Editing a minibinder against 2-C-methyl-D-erythritol 2,4-cyclodiphosphate synthase

The target is a bacterial 2-C-methyl-D-erythritol 2,4-cyclodiphosphate synthase.

Target sequence: MNSENLFVGIGFDSHRFKKGNGLILAGVFIPFDKSFDAHSDGDIVCHSIIDAILGALPIEFEYNNIGTIFPDNDPKFKNANSLELLNTVVTKISNEFLINNCDVIVVLQEPKLRDYLNDMISNLKRILKTERVNIKPKTGEFMGFIGNKEGAAAFSVISISKKRS

Starting binder, 68 residues: GDDDDDDDDDESDRLLLEILLSVARAAGGTVEDARRALFLMRDAFKSNDEEDFIAQLRAFARDLLERR

Structure prediction before any mutation:
């Protein structure tokens, strides 16, 4: 596979916590005494992956931005959770592109993600239609509000290939 | 102490290197490409200027793809 058909995107999302009863990461609920302080479910994993996919797409591609994928007047997206939004993005590009791999680094002090990683990875493999998915949790004690146990961040790297015509 | 400061710098460098290796792997670069980028991006990563860091990370990926 040569570089003319290979595209790479990098995505990022972060949220502070607020009082609550858990986090949603890659569509998995994780019990915790805090939740993301966000208007959505705050799923930084799904959001960073969407950001990475959109950044990887050629600028001339029809569905290369959030507005063309999620029209404001379509009610089926109004209450969708972030995993459903990610699925919609992948579905829109799947006729022209394949997702090769997805690497995610999640940076947070707490909670520990070990018991949830398999379910998180399973969700992403199903939606991205690739077995090449990895999620690495890190503490990030040196990172500002994350180091103070006040929030979390996710970095995602996605490569995609254009399908040959 | 000295070990504590070194541990924070080592942790920061290790996390940055993992991010850079992930980008290099995706863009067809090498471990050496990621190591070289580490020295160039270390200060941006520690500055907590997310926008600048992400822009540099995207430029790193773009430069690797253009070499292919």
């Amino acid at each position: 596979m040569n570089s003319e058909n290979l595209f790479v995107g990098i995505g990022f999302d972060s949220h502070r916590f607020k009082k609550g009863n858990g986090l949603i990461l890659a569509g998995v609920f994780i019990p915790f005494d805090k939740s993301f302080d966000a208007h959505s479910d705050g799923d930084i994993v799904c959001h960073s992956i969407i950001d990475a996919i959109l950044g990887a797409l050629p600028i001339e591609f029809e569905y290369n931005n959030i507005g063309t994928i999620f029209p404001d007047n379509d009610p089926k997206f109004k209450n969708a959770n972030s995993l459903e939004l990610l699925n919609t993005v992948v579905t829109k590009i799947s006729n022209e592109f394949l997702i090769n791999n997805c690497d995610v680094i999640v940076v947070l002090q707490e909670p520990k993600l070990r018991d949830y990683l398999n379910d998180m990875i399973s969700n992403l493999k199903r939606i991205l239609k690739t077995e090449r998915v990895n999620i690495k949790p890190k503490t990030g004690e040196f990172m500002g509000f994350i180091g103070n146990k006040e929030g979390a961040a996710a970095f995602s790297v996605i490569s995609i290939s254009k399908k040959r015509s | 102490g000295d070990d504590d400061d070194d541990d924070d710098d080592d942790e920061s460098d290790r996390l940055l290197l993992e991010i850079l290796l992930s980008v290099a792997r995706a863009a067809g670069g090498t471990v050496e490409d990621a190591r070289r980028a580490l020295f160039l991006m270390r200060d941006a990563f520690k500055s907590n200027d997310e926008e600048d860091f992400i822009a540099q990370l995207r430029a790193f990926a773009r430069d690797l793809l253009e070499r292919r």

All structures and binding outcomes here are computed predictions, not experimental measurements.

The first candidate carries Val23→Trp in the binder's first helix, where valine rests against target Ile10. It is predicted to associate far less readily than the starting design, which remains the current lead. Tryptophan keeps Ile10 and reaches target Val157, and binder Glu50 gains a hydrogen bond to target Ser14. However, binder Arg25 loses its salt bridge to target Asp103, while binder Ala26 and Ile54 lose target Val8 and Phe155, respectively. The bulky ring probably disturbs the fit around it.

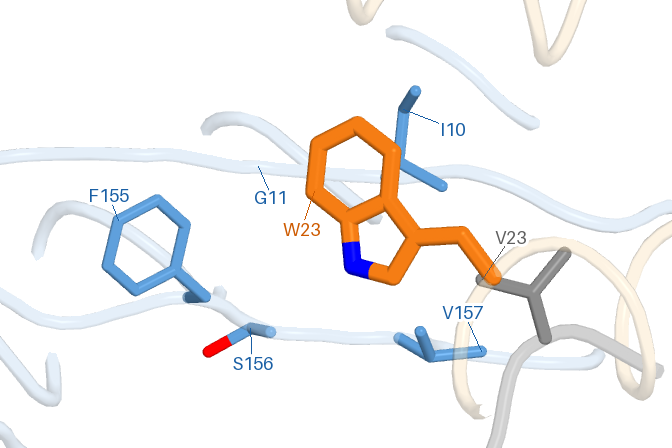
Val23→Trp near target Ile10, Phe155 and Val157, with the old side chain gray, the new one orange and target residues blue. Dashes in these pictures mark polar contacts in a single prediction; the description keeps to bonds found in a majority of the models.

The next candidate combines Ala26→Val in the first helix with Leu57→Gln and Arg58→Leu in the third. Ala26 touches target Val8, and the other two touch target Ile10. Arg58 also hydrogen-bonds to the Ile10 backbone and pairs with target Asp51. With these edits in place, the binder is predicted to fall far short of the current lead. No reliable bound arrangement emerges, so lost polar bonds and weaker nonpolar packing are only possible causes.

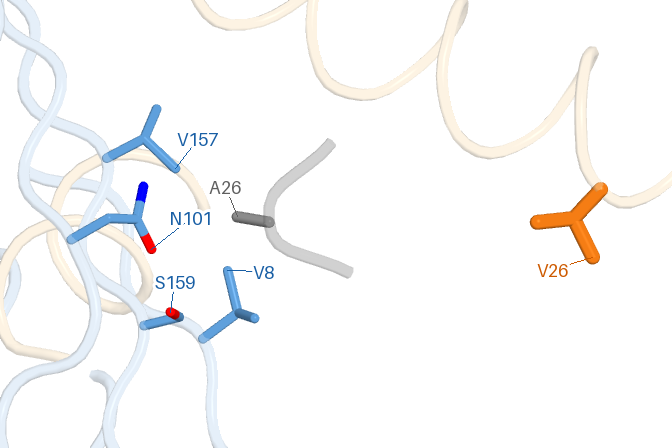
Ala26→Val, overlaid on the earlier design's bound position, near target Val8, Asn101 and Val157.

Phe53→Lys replaces a third-helix ring that lies against target Phe155. It yields a binder expected to grip far less firmly than the current lead. Lysine meets target Phe142 instead, the binder shifts, and its Glu11 leaves target Glu141 and Phe142. A flexible, charged side chain seems a poor substitute for aromatic packing here.

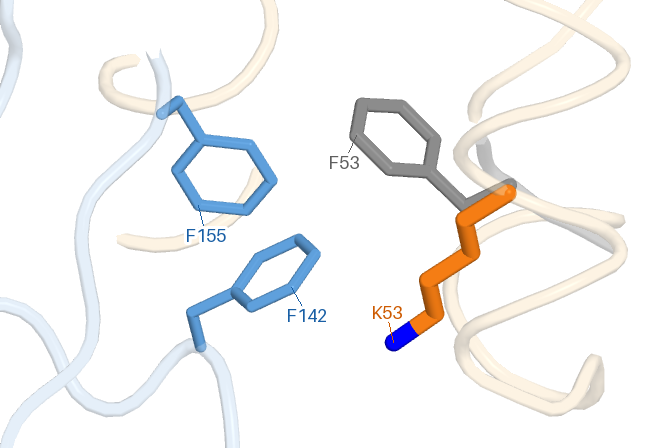
Phe53→Lys with target Phe142 and Phe155.

Glu11→Thr, Leu15→Arg and Glu50→Tyr come together. In the first helix, Glu11 touches target Phe142 near Glu141, and Leu15 sits against target Val107, Lys138 and Phe142. In the third, Glu50 touches target Phe12. The modelled interaction loses much strength against the current lead. Thr11 has no stable partner, and Tyr50 moves to target Met143. Arg15 keeps Lys138 and bonds to the backbone of target Thr139, but gives up Val107 and Phe142. Lost nonpolar contact may be responsible, though no single edit can be blamed.

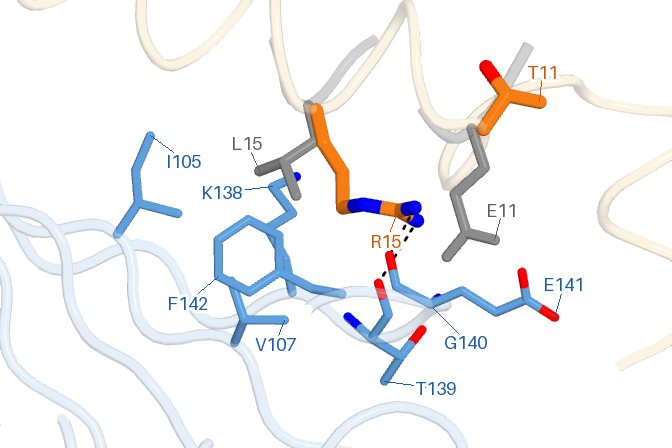
Leu15→Arg and Glu11→Thr near target Val107, Lys138, Thr139, Glu141 and Phe142.

Another candidate joins Glu11→Arg, Glu50→Ile and Leu65→Ile. Glu11 lies near the like charge of target Glu141, Glu50 meets target Phe12, and Leu65, late in the third helix, meets target Val8. The computed outcome is roughly flat for binding, so the current lead stays. Arg11 forms a salt bridge with Glu141, and all three positions keep their packing partners. An attractive charge pair thus need not bring a net gain, although the edits could be offsetting one another.

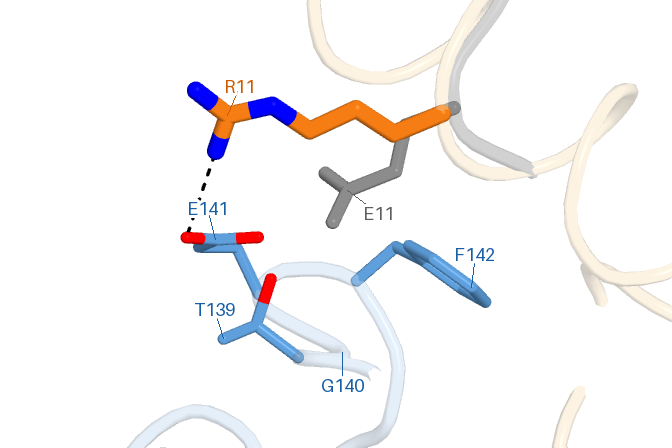
Glu11→Arg beside the target loop from Thr139 to Phe142.

Ile54→Ser alters a third-helix residue that contacts target Phe12 and Phe155. Introduced into the current lead, it is a large predicted setback for binding. Serine makes no lasting contact with the target, probably because it is too short and polar to cover these rings.

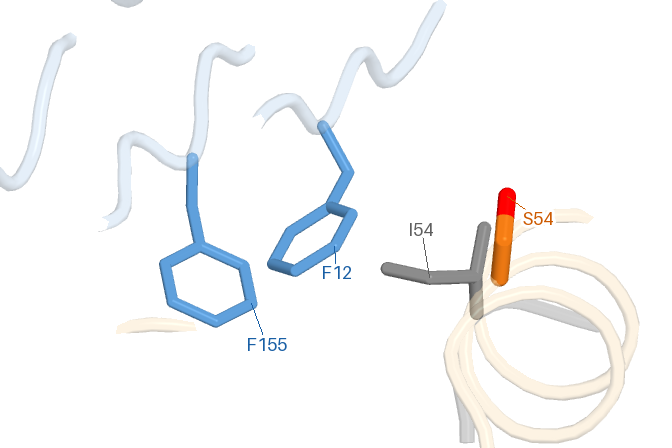
Ile54→Ser with target Phe12 and Phe155.

Glu50→Met changes only the glutamate lying against target Phe12. This variant is predicted to associate more readily than the current lead and takes its place, so Met50 is carried forward. Methionine touches both Phe12 and target Phe155. Its long, flexible, uncharged side chain plausibly suits the aromatic pair, whereas the earlier isoleucine reaches only Phe12 and tyrosine neither ring, each alongside other edits.

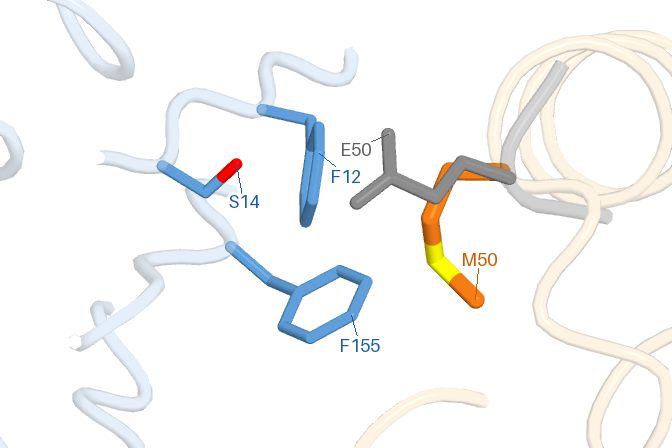
Glu50→Met with target Phe12, Ser14 and Phe155.

Leu15→His acts on the leucine nestled among target Val107, Lys138 and Phe142. With histidine in place, the binder is predicted to underperform the current lead by a wide margin. His15 keeps Phe142 and bonds to the backbone of target Thr139, but loses Val107 and Lys138. Binder Ser12 also leaves Phe142, and binder Glu18 loses the salt bridge it makes with target Lys136 in the current lead. As with arginine here, a new hydrogen bond apparently cannot replace leucine's nonpolar fit.

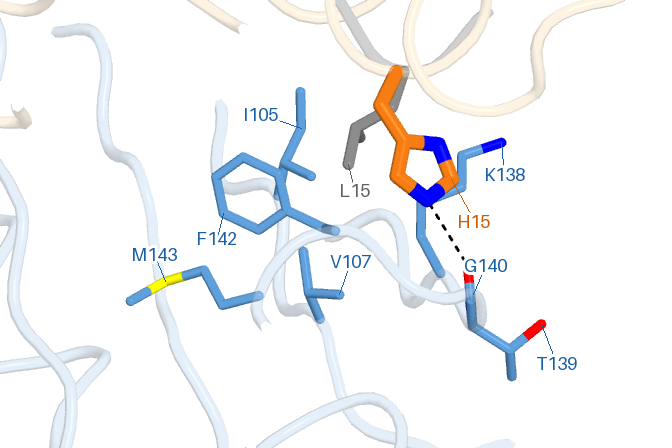
Leu15→His among target Val107, Lys138, Thr139 and Phe142.

Ile54→Met returns to the isoleucine facing target Phe12 and Phe155. It yields a binder expected to grip about as firmly as the current lead, and is not kept. Methionine retains both rings and adds target Ile10 and Gly11. Taken with serine, this suggests that the position needs nonpolar bulk but gains little from extra reach.

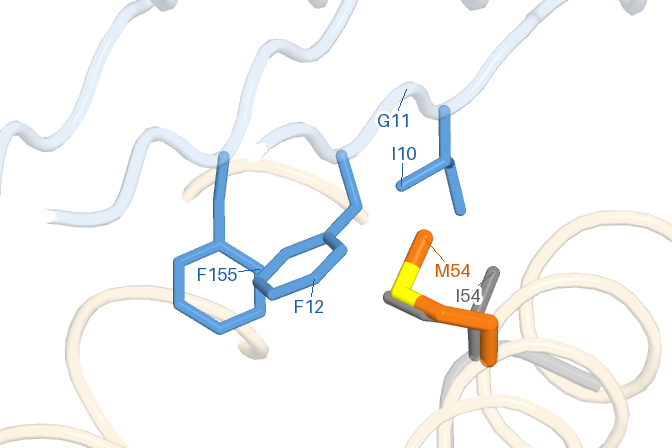
Ile54→Met with target Ile10, Gly11, Phe12 and Phe155.

Next come Glu11→Lys, Glu18→Leu and Leu57→Ile. In the current lead, Glu11 hydrogen-bonds to target Thr139 and the Glu141 backbone, first-helix Glu18 pairs with target Lys136 and touches Lys138, and Leu57 meets target Ile10. The modelled interaction is far weaker than that of the current lead. Lys11 gains a salt bridge to Glu141 but loses the loop hydrogen bonds. Leu18 only grazes target Ile105 and Lys138, while Ile57 keeps Ile10. The polar bonds given up may outweigh the new one, but the edits are not separated.

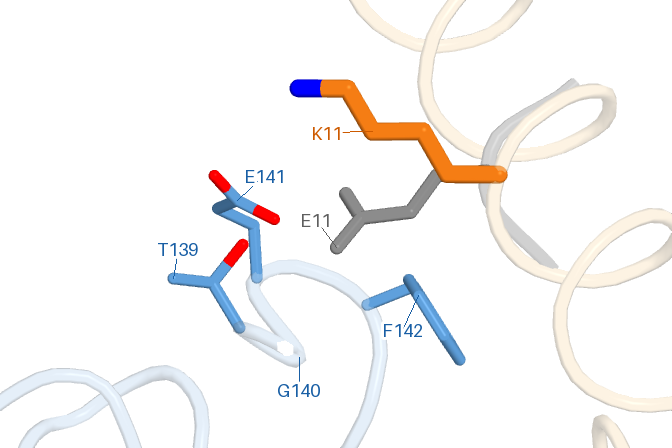
Glu11→Lys with target Thr139, Gly140, Glu141 and Phe142.

Glu11→Arg now appears with Ala27→Asn and Leu65→Met. Glu11 holds the same target loop, first-helix Ala27 brushes target Val8, and Leu65 rests on target Leu6 and Val8. Against the current lead, the computed outcome is strongly negative for binding. Arg11 has only a salt bridge to target Glu141, Asn27 settles against Val8, Met65 scarcely reaches its partners, and binder Val23 loses target Val157. Since Arg11 is tolerated in an earlier combination, the cause may lie in the other edits or the changed setting.

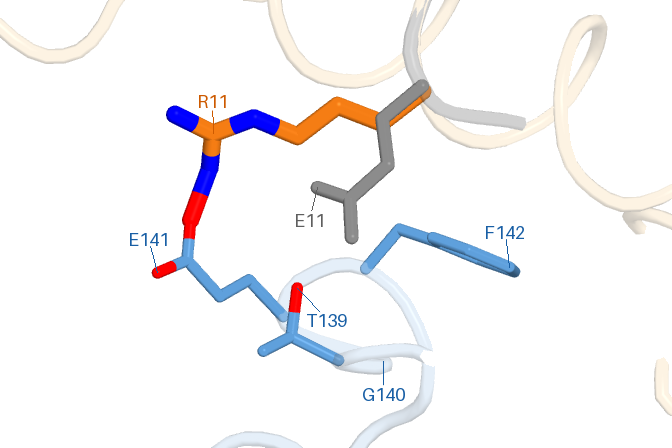
Glu11→Arg near target Thr139, Glu141 and Phe142.

Asp8→Lys reverses a negative charge early in the first helix, close to target Glu141. It is predicted to be about neutral for binding, and the current lead stands. Lysine only skims target Phe142 and forms no salt bridge, while binder Ser22 loses its packing against target Asp103. The original charge repulsion probably costs little.

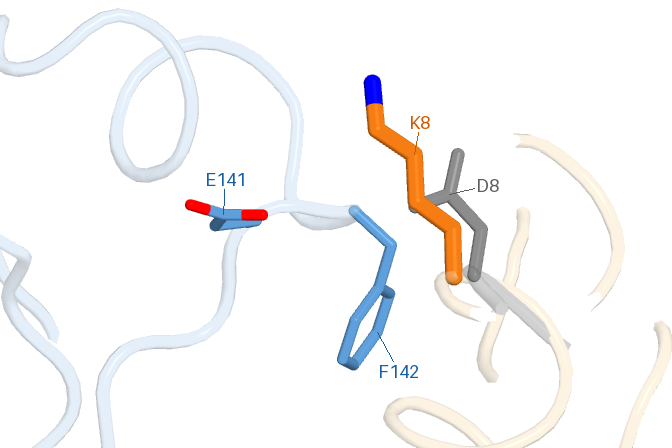
Asp8→Lys with target Glu141 and Phe142.

Phe45→Ile replaces a second-helix ring that touches target Phe142. The variant is predicted to associate about as readily as the current lead and is not carried forward. Isoleucine keeps Phe142, and binder Ser22 picks up target Val157. Nonpolar contact seems sufficient here, even without a ring.

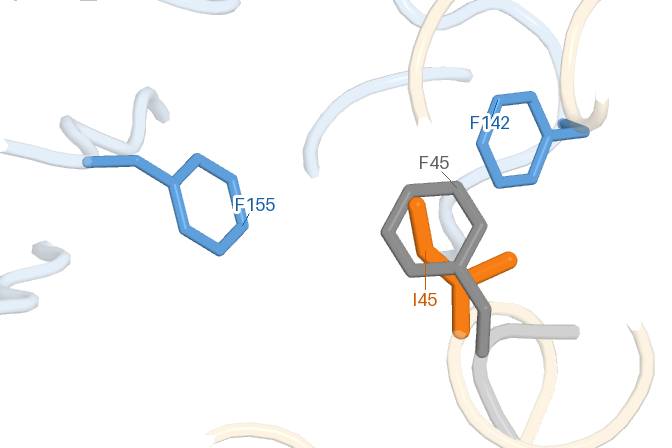
Phe45→Ile with target Phe142 and Phe155.

Ile19→Leu, Ser22→Ala and Arg58→Tyr span the first and third helices. Ile19 contacts target Ile105 and Phe155, Ser22 hydrogen-bonds to target Asp103, and Arg58 engages target Ile10 and Asp51. With these edits in place, the binder is predicted to outbind the current lead, and all three are carried forward. Leu19 keeps the same partners. Ala22 loses the hydrogen bond but lies against Asp103 and target Val157. Tyr58 gives up the salt bridge, retains the bond to the Ile10 backbone and covers target Gly9, Ile10 and Gly55. Binder Ala61 also gains target Val8. A flat ring may suit the surface that glycines leave open, but the credit belongs to the edits as a set.

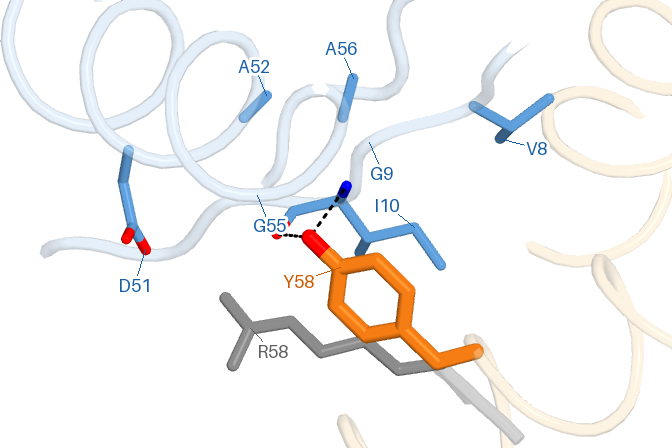
Arg58→Tyr near target Gly9, Ile10, Asp51 and Gly55.

Tyr58→Phe, Ala61→Phe and Arg68→Phe alter that tyrosine, the third-helix alanine against target Val8, and the terminal arginine against target Leu6. They yield a binder expected to grip far less firmly than the current lead. Its placement on the target is too uncertain to assign contacts. Removing the tyrosine hydroxyl or crowding position 61 could each contribute.

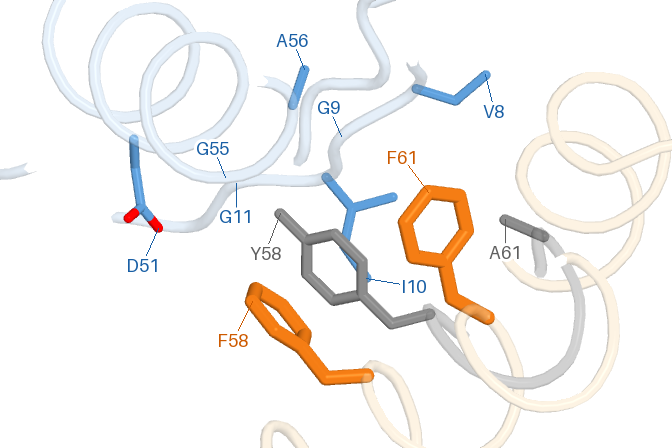
Tyr58→Phe and Ala61→Phe near target Val8, Gly9, Ile10 and Gly55.

Leu19→Ala is combined with Glu66→Arg and Arg68→Phe. Leu19 touches target Ile105 and Phe155, third-helix Glu66 has no consistent target partner, and Arg68 touches target Leu6. The predicted interaction loses a great deal of strength against the current lead. Again there is no dependable bound structure. Alanine might leave a cavity, but Phe68 is shared with the previous candidate and could also be responsible.

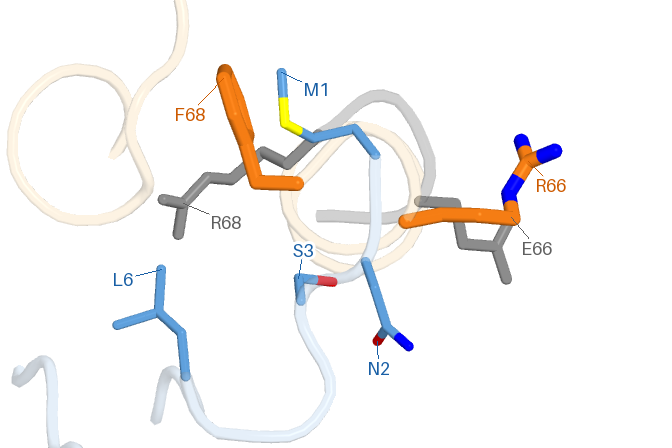
Arg68→Phe and Glu66→Arg, overlaid on the earlier design's bound position, near target Met1, Ser3 and Leu6.

Asp8→Glu lengthens a side chain with no persistent target contact in the current lead. The computed outcome is essentially flat for binding, and the edit is not kept. Glutamate reaches target Glu141, but, as with lysine, this position seems to matter little.

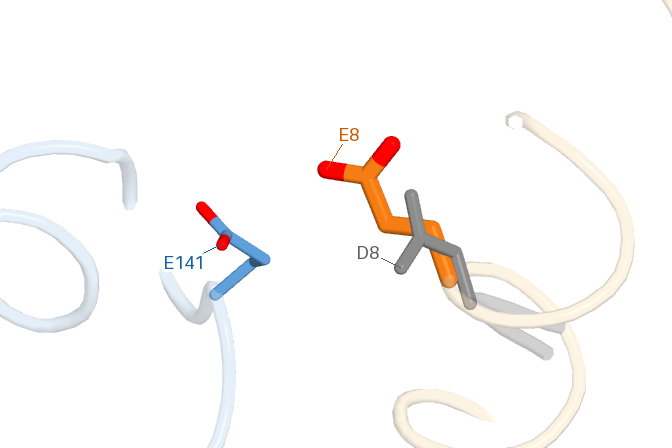
Asp8→Glu with target Glu141.

The best design overall carries Ile19→Leu, Ser22→Ala, Glu50→Met and Arg58→Tyr. It is predicted to bind far better than the start, and its interface is modelled with confidence.

Final binder: GDDDDDDDDDESDRLLLELLLAVARAAGGTVEDARRALFLMRDAFKSNDMEDFIAQLYAFARDLLERR

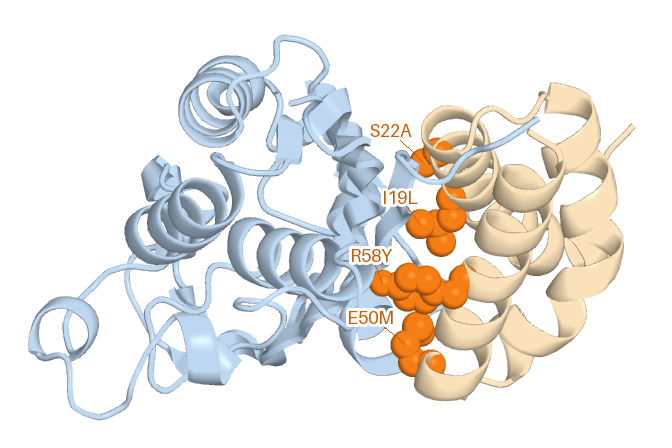
The final complex, with the target pale blue, the binder pale orange and side chains that differ from the start as orange spheres.

For this target, the predictions favor a binder that lays well-fitted nonpolar side chains across its strands. Binder Met50, Phe53 and Ile54 cover the patch formed by target Phe12 and Phe155, and methionine at 50 is the only gain traced to a single edit. Binder Leu15 spans target Val107, Lys138 and Phe142, while binder Val23 and Leu57 meet target Ile10. Leucine at 19, alanine at 22 and a backbone-bonding tyrosine at 58 are favored together. Binder position 54 also accepts methionine, 45 accepts isoleucine, and 8 accepts either charge.

Around this core, the favored design keeps polar links from binder Glu11 to the target's Thr139 loop, from Glu18 to target Lys136 and from Arg25 to target Asp103, though none is tested alone. The predictions argue against polar or charged replacements at binder positions 15, 53 and 54, against a bulky ring at 23 and, less certainly, against rings at 61 and 68. They give no support to trading established packing for an extra salt bridge or hydrogen bond.